# Designing a minibinder for oxidized purine nucleoside triphosphate hydrolase

An arginine, followed in its loop by a glycine and a leucine, marks this site on oxidized purine nucleoside triphosphate hydrolase from Ciona. Nearby strands supply more positive charges and a hydrophobic patch. All structures and outcomes described here are a model's predictions, plausible but untested by experiment.

Target sequence: MHRYVQCTLVQIFNDQKILLGMKKRGLGVGMWNGFGGKVEAGEDLKTAAARELKEESGLEVLTSNLMEVGLLLFEFVNSGVVLEANVFRAVEYKGVVTESEEMRPCWFDIKDIPYKDMWVDDVDWFPLMFKQKLFYGFMKFTEKNEMFSQELKVLENVEEF

Starting binder, 91 residues: MPAVNDEQKKIVYNLLEDIVEEAIKKGVTTMKDLFDIGSEYLKDVKDKDVLQKAWGVLDMADLVIAEKKANPDIDDDDLLEEALTLIRGFL

Co-folded model of the target and the binder:
Amino acid sequence: MHRYVQCTLVQIFNDQKILLGMKKRGLGVGMWNGFGGKVEAGEDLKTAAARELKEESGLEVLTSNLMEVGLLLFEFVNSGVVLEANVFRAVEYKGVVTESEEMRPCWFDIKDIPYKDMWVDDVDWFPLMFKQKLFYGFMKFTEKNEMFSQELKVLENVEEF
Amino acid sequence: MPAVNDEQKKIVYNLLEDIVEEAIKKGVTTMKDLFDIGSEYLKDVKDKDVLQKAWGVLDMADLVIAEKKANPDIDDDDLLEEALTLIRGFL
Repeated sequence: MHRYVQCTLVQIFNDQKILLGMKKRGLGVGMWNGFGGKVEAGEDLKTAAARELKEESGLEVLTSNLMEVGLLLFEFVNSGVVLEANVFRAVEYKGVVTESEEMRPCWFDIKDIPYKDMWVDDVDWFPLMFKQKLFYGFMKFTEKNEMFSQELKVLENVEEF
Repeated sequence: MPAVNDEQKKIVYNLLEDIVEEAIKKGVTTMKDLFDIGSEYLKDVKDKDVLQKAWGVLDMADLVIAEKKANPDIDDDDLLEEALTLIRGFL
């Protein structure tokens, strides 16, 4: 029996830069990532995405400005847990980038993205996001947290989610 | 490549057991409070693999939070055993 955990992930762009956060605690600590977290009971995806972005980075995004990027499933086969990451991007936001208990944010030029210090799959789907292609990804990890399976598919529209 | 060896797994398990036991004793109902407890136990861990594994598994322990929030009178021993079973599944 699989336990699905619904999550959000927001990627913030400004010109040729992307905002990433050094994860300070929790899953992925010590790696750079976009901003997000678990969806709360009764909470819609875009509301959750905006809430987590504000909490982790200080930035405010209107939910109408969150654009869908894709869906990523991360299965940890021994535990039966599947993380379902609903990925959004935004280019319009307000507020001042602020370090939180969860994240230390930093702007990166797109050509300088630190893939070696990120989840192993990001190098494969970030280019799709840059081209504004909708995608679906399904990655499986061993009990030793090594990826052993990856499926990545470009979708024609959001209904295919 | 394995994330942690057998000696590191024992260290991770013992850290997580202590964290979860304290969280249950305190009756925490938010991931923030769980992580604040986690930070106290993990602040001096130098082994990056142990640190990453412990934080990753702790992040998956929302079962403890969800069950305590939904049923504040839940038997602490039952909740602890459920949390430890989850933790073992990641190690």

At the start, the binder meets the target loop from R25 to V29 with F35, D36 and S39 of helix 2 and Q52, W55 and D59 of helix 3. Binder D59 and D62 form salt bridges with target K38, and D62 also pairs with target R3. Between them, binder M60 in helix 3 and F90 in helix 4 cover the target's hydrophobic patch of F76, V81 and L83. Each variant is made from the running best and compared with it.

## 1. What does A3G + L63F do?

Predicted affinity is essentially unchanged, so the starting design remains the running best. Binder loop position 3 only grazes target K144, whether alanine or glycine. In helix 3, L63 brushes target R3, whereas the larger F63 finds no steady partner. Binder M60 trades target L27 for V81, and binder F90 leaves target F76, with no evident net effect.

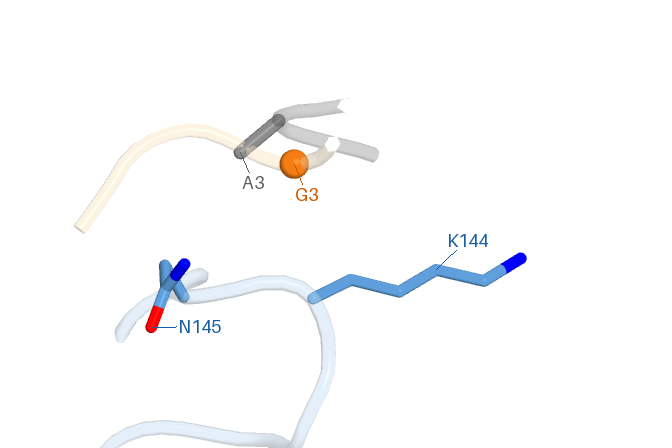
Binder edit A3G near target K144 and N145, with the old side chain in gray, the new in orange and target residues in blue. Only one of the repeated predictions is pictured each time, with dashes for its possible hydrogen bonds; only those that persist from model to model count as bonds in the text.

## 2. How does M1K + K32Y + D62R fare?

Predicted affinity decreases sharply, and the edits are dropped. Binder M1 and K32 have only glancing contacts beforehand, while D62 pairs with target R3 and K38. The variant cannot be placed reliably on the target, so its contacts are unknown. An arginine facing those positive residues would plausibly be repelled, although the other edits may contribute.

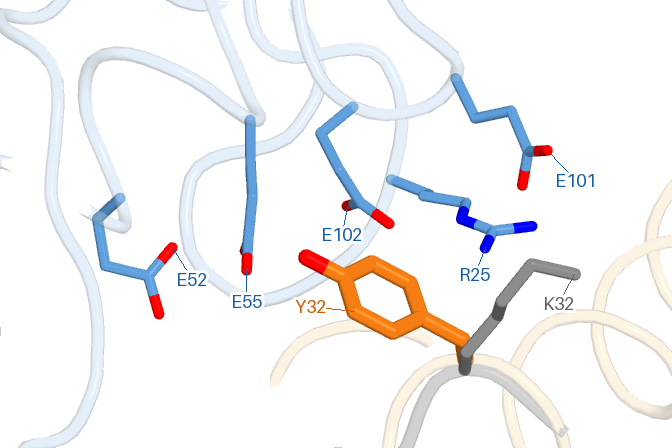
Binder edit K32Y, laid onto the earlier design's pose, with target R25, E52, E55, E101 and E102.

## 3. What follows from D49E + L51Y?

Predicted affinity increases, making this variant the running best. Both edits lie in binder helix 3, where position 49 has no lasting target contact before or after. L51 hardly reaches target V29, but Y51 rests against it, and binder M60 shifts from target L27 to V81. The broad aromatic ring may cover the valine better, though its effect cannot be separated from that of D49E.

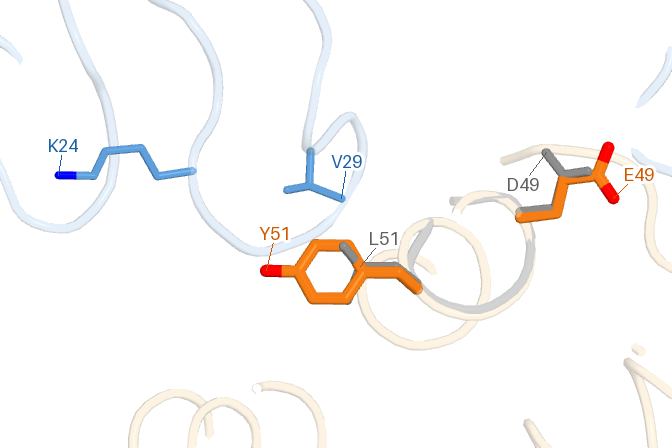
Binder edits L51Y and D49E with target K24 and V29.

## 4. What happens with F35Y + F90A?

There is a large decrease in predicted affinity, and neither edit is kept. Binder Y35 retains the phenylalanine's contacts with target R25 and G26 and adds E102. Binder A90 makes a backbone hydrogen bond to target N78 but gives up the ring's packing against F76, S79 and V81. Binder M60 also loses target L83, and D59 and D62 loosen their hold on target K38. Uncovering the hydrophobic patch is a likely cost, since alanine is too small to replace a phenyl ring.

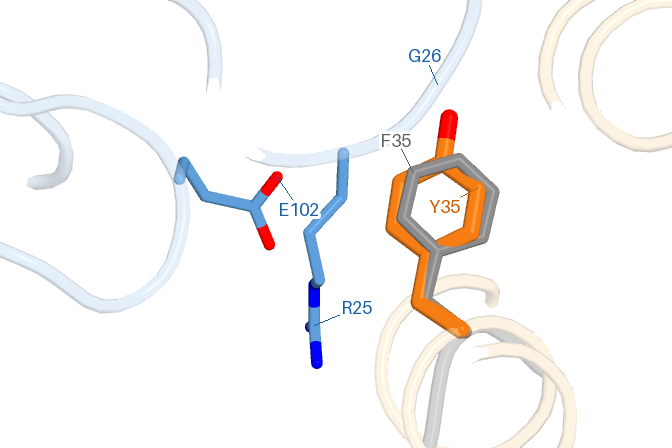
Binder edit F35Y with target R25, G26 and E102.

## 5. How does the design respond to W55N + F90K?

Predicted affinity decreases steeply, leaving the running best in place. Before the edits, binder W55 lies across target R25, G26 and V29, and F90 covers target F76, S79 and V81. Afterward, the model finds no dependable arrangement for the complex. Replacing both rings with polar side chains probably strips packing from two separate parts of the site.

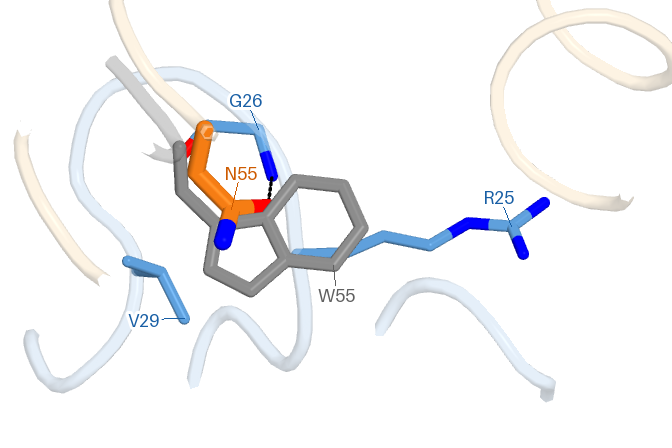
Binder edit W55N with target R25, G26 and V29.

## 6. What comes of M31E + F35L + D62L?

Predicted affinity increases, and all three edits are carried forward. In binder helix 2, M31 only skims target K38, whereas E31 forms a salt bridge with it. L35 keeps target R25 but loses G26. L62 gives up the salt bridges to target R3 and K38 while still lying against the lysine.

Elsewhere, binder L63 settles onto target V5 and V81, and M60 regains target L27. Binder Y51 eases off target V29, and D59 loses its backbone hydrogen bond to target K38. The relocated charge pair and wider hydrophobic contact may together outweigh these losses.

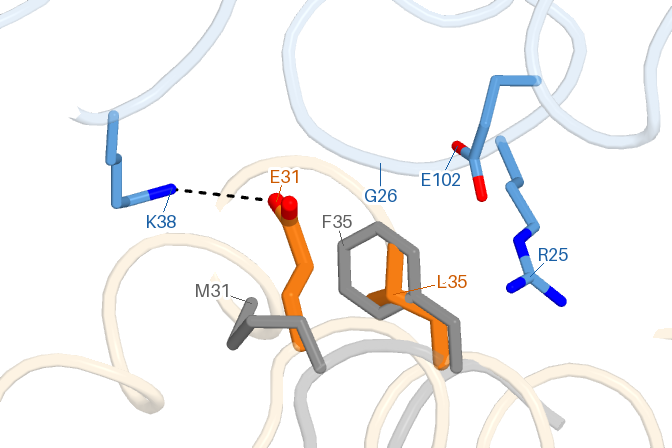
Binder edits F35L and M31E with target R25, G26, K38 and E102.

## 7. What is the effect of E31N + Y51E?

The variant is set aside, with a large decrease in predicted affinity. Neutral N31 cannot continue the binder's salt bridge to target K38, and E51 loses the tyrosine's faint contact with target K24 and V29. Binder Q52 also loses its hydrogen bond to the backbone of target V29, and binder M1 comes away from target F76 and N145. New packing by binder L63 and F90 apparently cannot compensate.

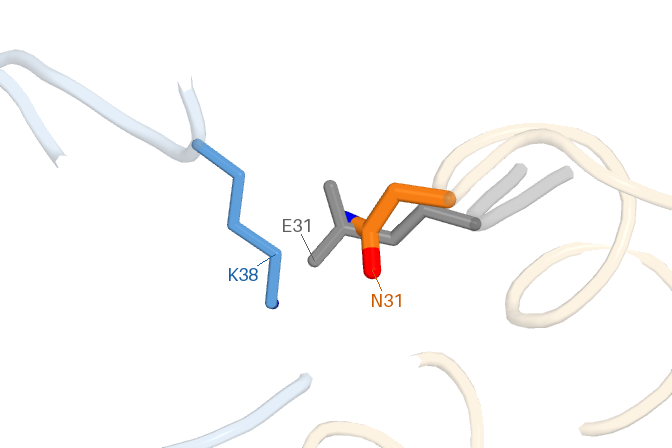
Binder edit E31N with target K38.

## 8. Where does E31R + D36P lead?

Predicted affinity decreases greatly, so the running best stands. These helix 2 edits remove the acids that pair with target K38 and R25, respectively, and no trustworthy pose emerges. Arginine may repel the lysine, while proline, which lacks a backbone amide hydrogen, may disrupt the helix.

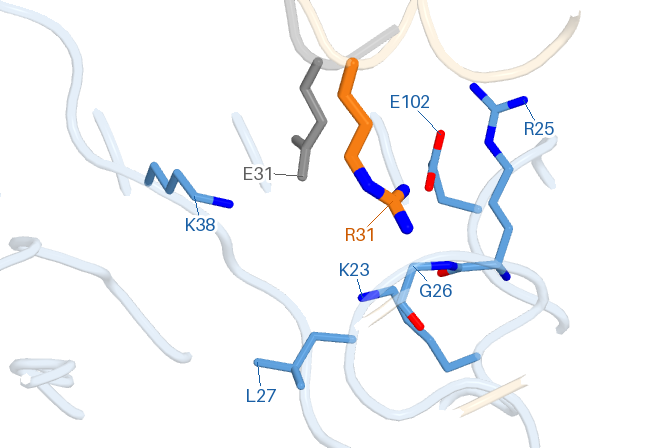
Binder edit E31R, laid onto the earlier design's pose, with target residues including R25, K38 and E102.

## 9. What does E31M + L35P + E67K change?

A sharp decrease in predicted affinity rules this variant out. In the running best, E31 pairs with target K38, L35 leans on target R25, and E67 in helix 3 pairs with target R3. The new contacts are too uncertain to read. Earlier designs accommodate M31, so suspicion falls more on the proline within a helix and the lysine facing an arginine.

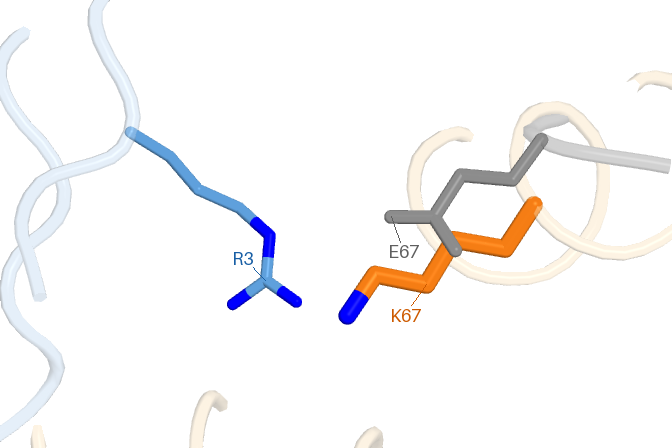
Binder edit E67K, laid onto the earlier design's pose, with target R3.

## 10. How does S39T + V64K turn out?

Predicted affinity decreases, and the edits are discarded. Binder T39 hydrogen bonds to target R25, which S39 scarcely touches in the running best. In helix 3, however, K64 puts a positive charge near target R3, where valine is neutral. Packing is also lost, including binder M60 against target F76 and L62 against target K38. Repulsion and looser packing plausibly outweigh the hydrogen bond.

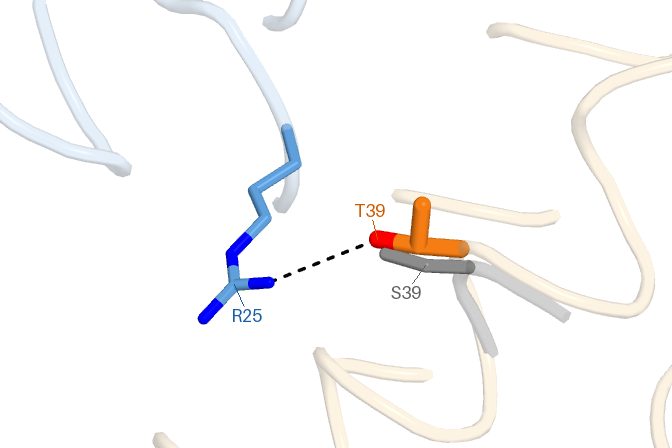
Binder edit S39T with target R25.

## 11. What results from E31K + M60Q?

Predicted affinity decreases here, and the running best is retained. Binder K31 loses the salt bridge to target K38 and only grazes target E52 and E56. Binder M60 fits against target L27, F76 and L83, whereas Q60 makes just marginal contacts. Glutamine is close to methionine in size, but its polar amide probably suits this surface poorly. Either edit could explain the result.

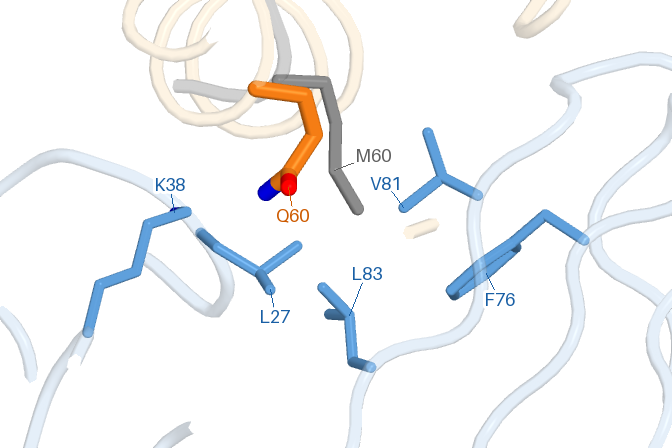
Binder edit M60Q with target L27, K38, F76, V81 and L83.

## 12. How does L35F + I74L compare?

With an increase in predicted affinity, this variant becomes the running best. Restoring binder F35 adds target G26 to the contact with R25. Glycine has no side chain, so its exposed backbone can suit a flat ring. Binder L63 replaces L62 against target K38, and binder E31 now sits near the like-charged target E102. Loop position 74 stays clear of the target, making F35 the likelier contributor, although an indirect effect of I74L remains possible.

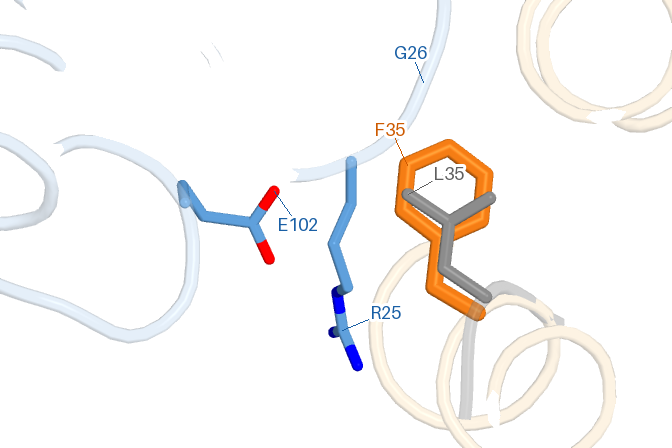
Binder edit L35F with target R25, G26 and E102.

## 13. What does M60F + E67Y bring?

Predicted affinity decreases by a wide margin, and both edits are left behind. Binder F60 keeps target L27 and L83 and adds F76 and V81. Meanwhile, Y67 loses the salt bridge to target R3, and binder L63 also leaves that arginine. Releasing R3 may cost more than the added packing returns, or the rigid ring may fit less comfortably than flexible methionine.

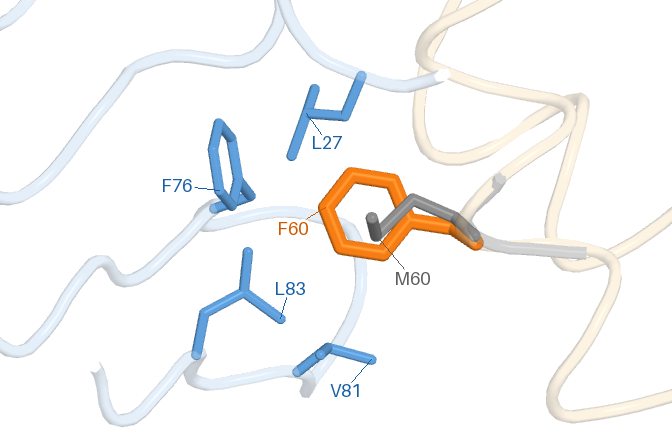
Binder edit M60F with target L27, F76, V81 and L83.

## 14. What happens after K32T + D36Y?

The result is a decrease in predicted affinity, so the edits are not adopted. Binder T32 loses the lysine's light contact with target R25 and E101. Y36 gives up the salt bridge to target R25, and binder S39 loses its hydrogen bond to the same residue. The aspartate seems worth having, despite lying near the negative target E101.

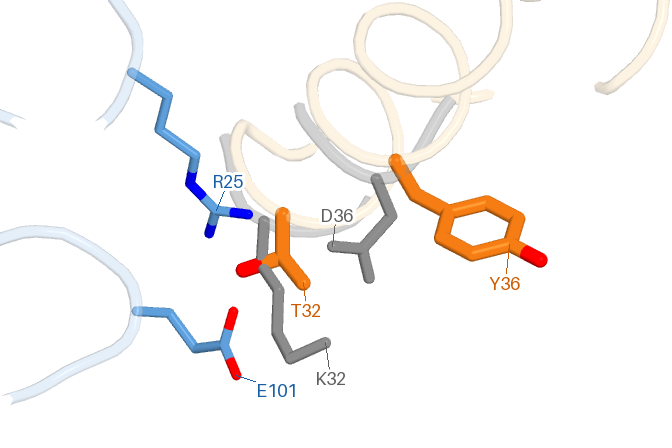
Binder edits D36Y and K32T with target R25 and E101.

## 15. How does F35Q + S39W + L86H perform?

Predicted affinity decreases heavily, and the running best is unchanged. Binder Q35 only brushes target R25 and G26, where phenylalanine packs, and W39 exchanges a hydrogen bond to R25 for packing. Position 86 in helix 4 stays at the fringe of the interface. Binder D59 also loses its salt bridge to target K38, and M60 leaves target L27, suggesting that the disturbance spreads to helix 3.

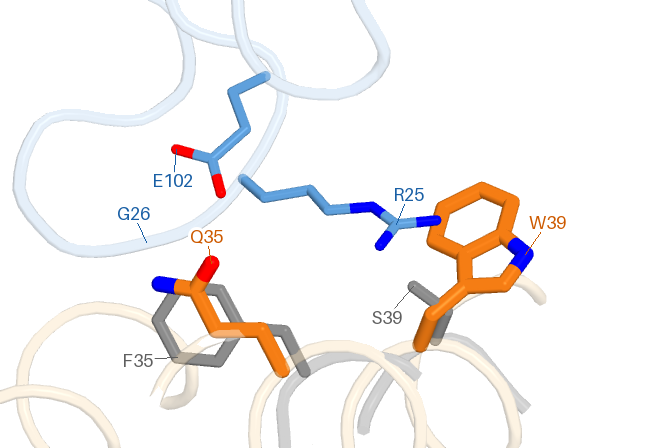
Binder edits F35Q and S39W with target R25, G26 and E102.

## The final design and what the target favors

The best design overall is variant 12, with a confidently modelled interface and a large increase in predicted affinity over the start. It carries M31E + D49E + L51Y + D62L + I74L, with position 35 back at phenylalanine.

Final binder: MPAVNDEQKKIVYNLLEDIVEEAIKKGVTTEKDLFDIGSEYLKDVKDKEVYQKAWGVLDMALLVIAEKKANPDLDDDDLLEEALTLIRGFL

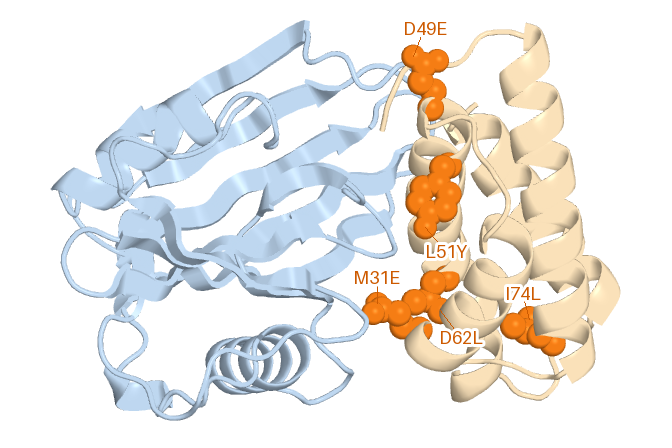
The whole final complex, with the target in pale blue, the binder in pale orange and side chains that differ from the start as orange spheres.

Every variant combines edits, so preferences at single positions are inferences. Against the target loop from R25 to V29, the predictions favor rings at binder F35 and W55, an acid at 36 and a small hydrogen-bonding side chain at 39. Binder Q52 and D59 hydrogen bond to this loop's backbone, though neither is tested by an edit.

On the target's hydrophobic surface, they favor nonpolar binder residues: flexible M60 against L27 and L83, L63 against V5 and V81, and aromatic F90 against F76 and V81.

Around the target's positive charges, they favor acids. Binder D59 pairs with target K38, and binder E67 and E82 with target R3, while position 62 can be leucine. Glutamate also appears preferred at binder 31, although its salt bridge to K38 is not evident in the final complex.

The predictions argue against positive side chains facing target R3 or K38, prolines in binder helix 2, removal of the acids at 31, 36 or 67, and small or polar replacements for binder F35, W55, M60 and F90.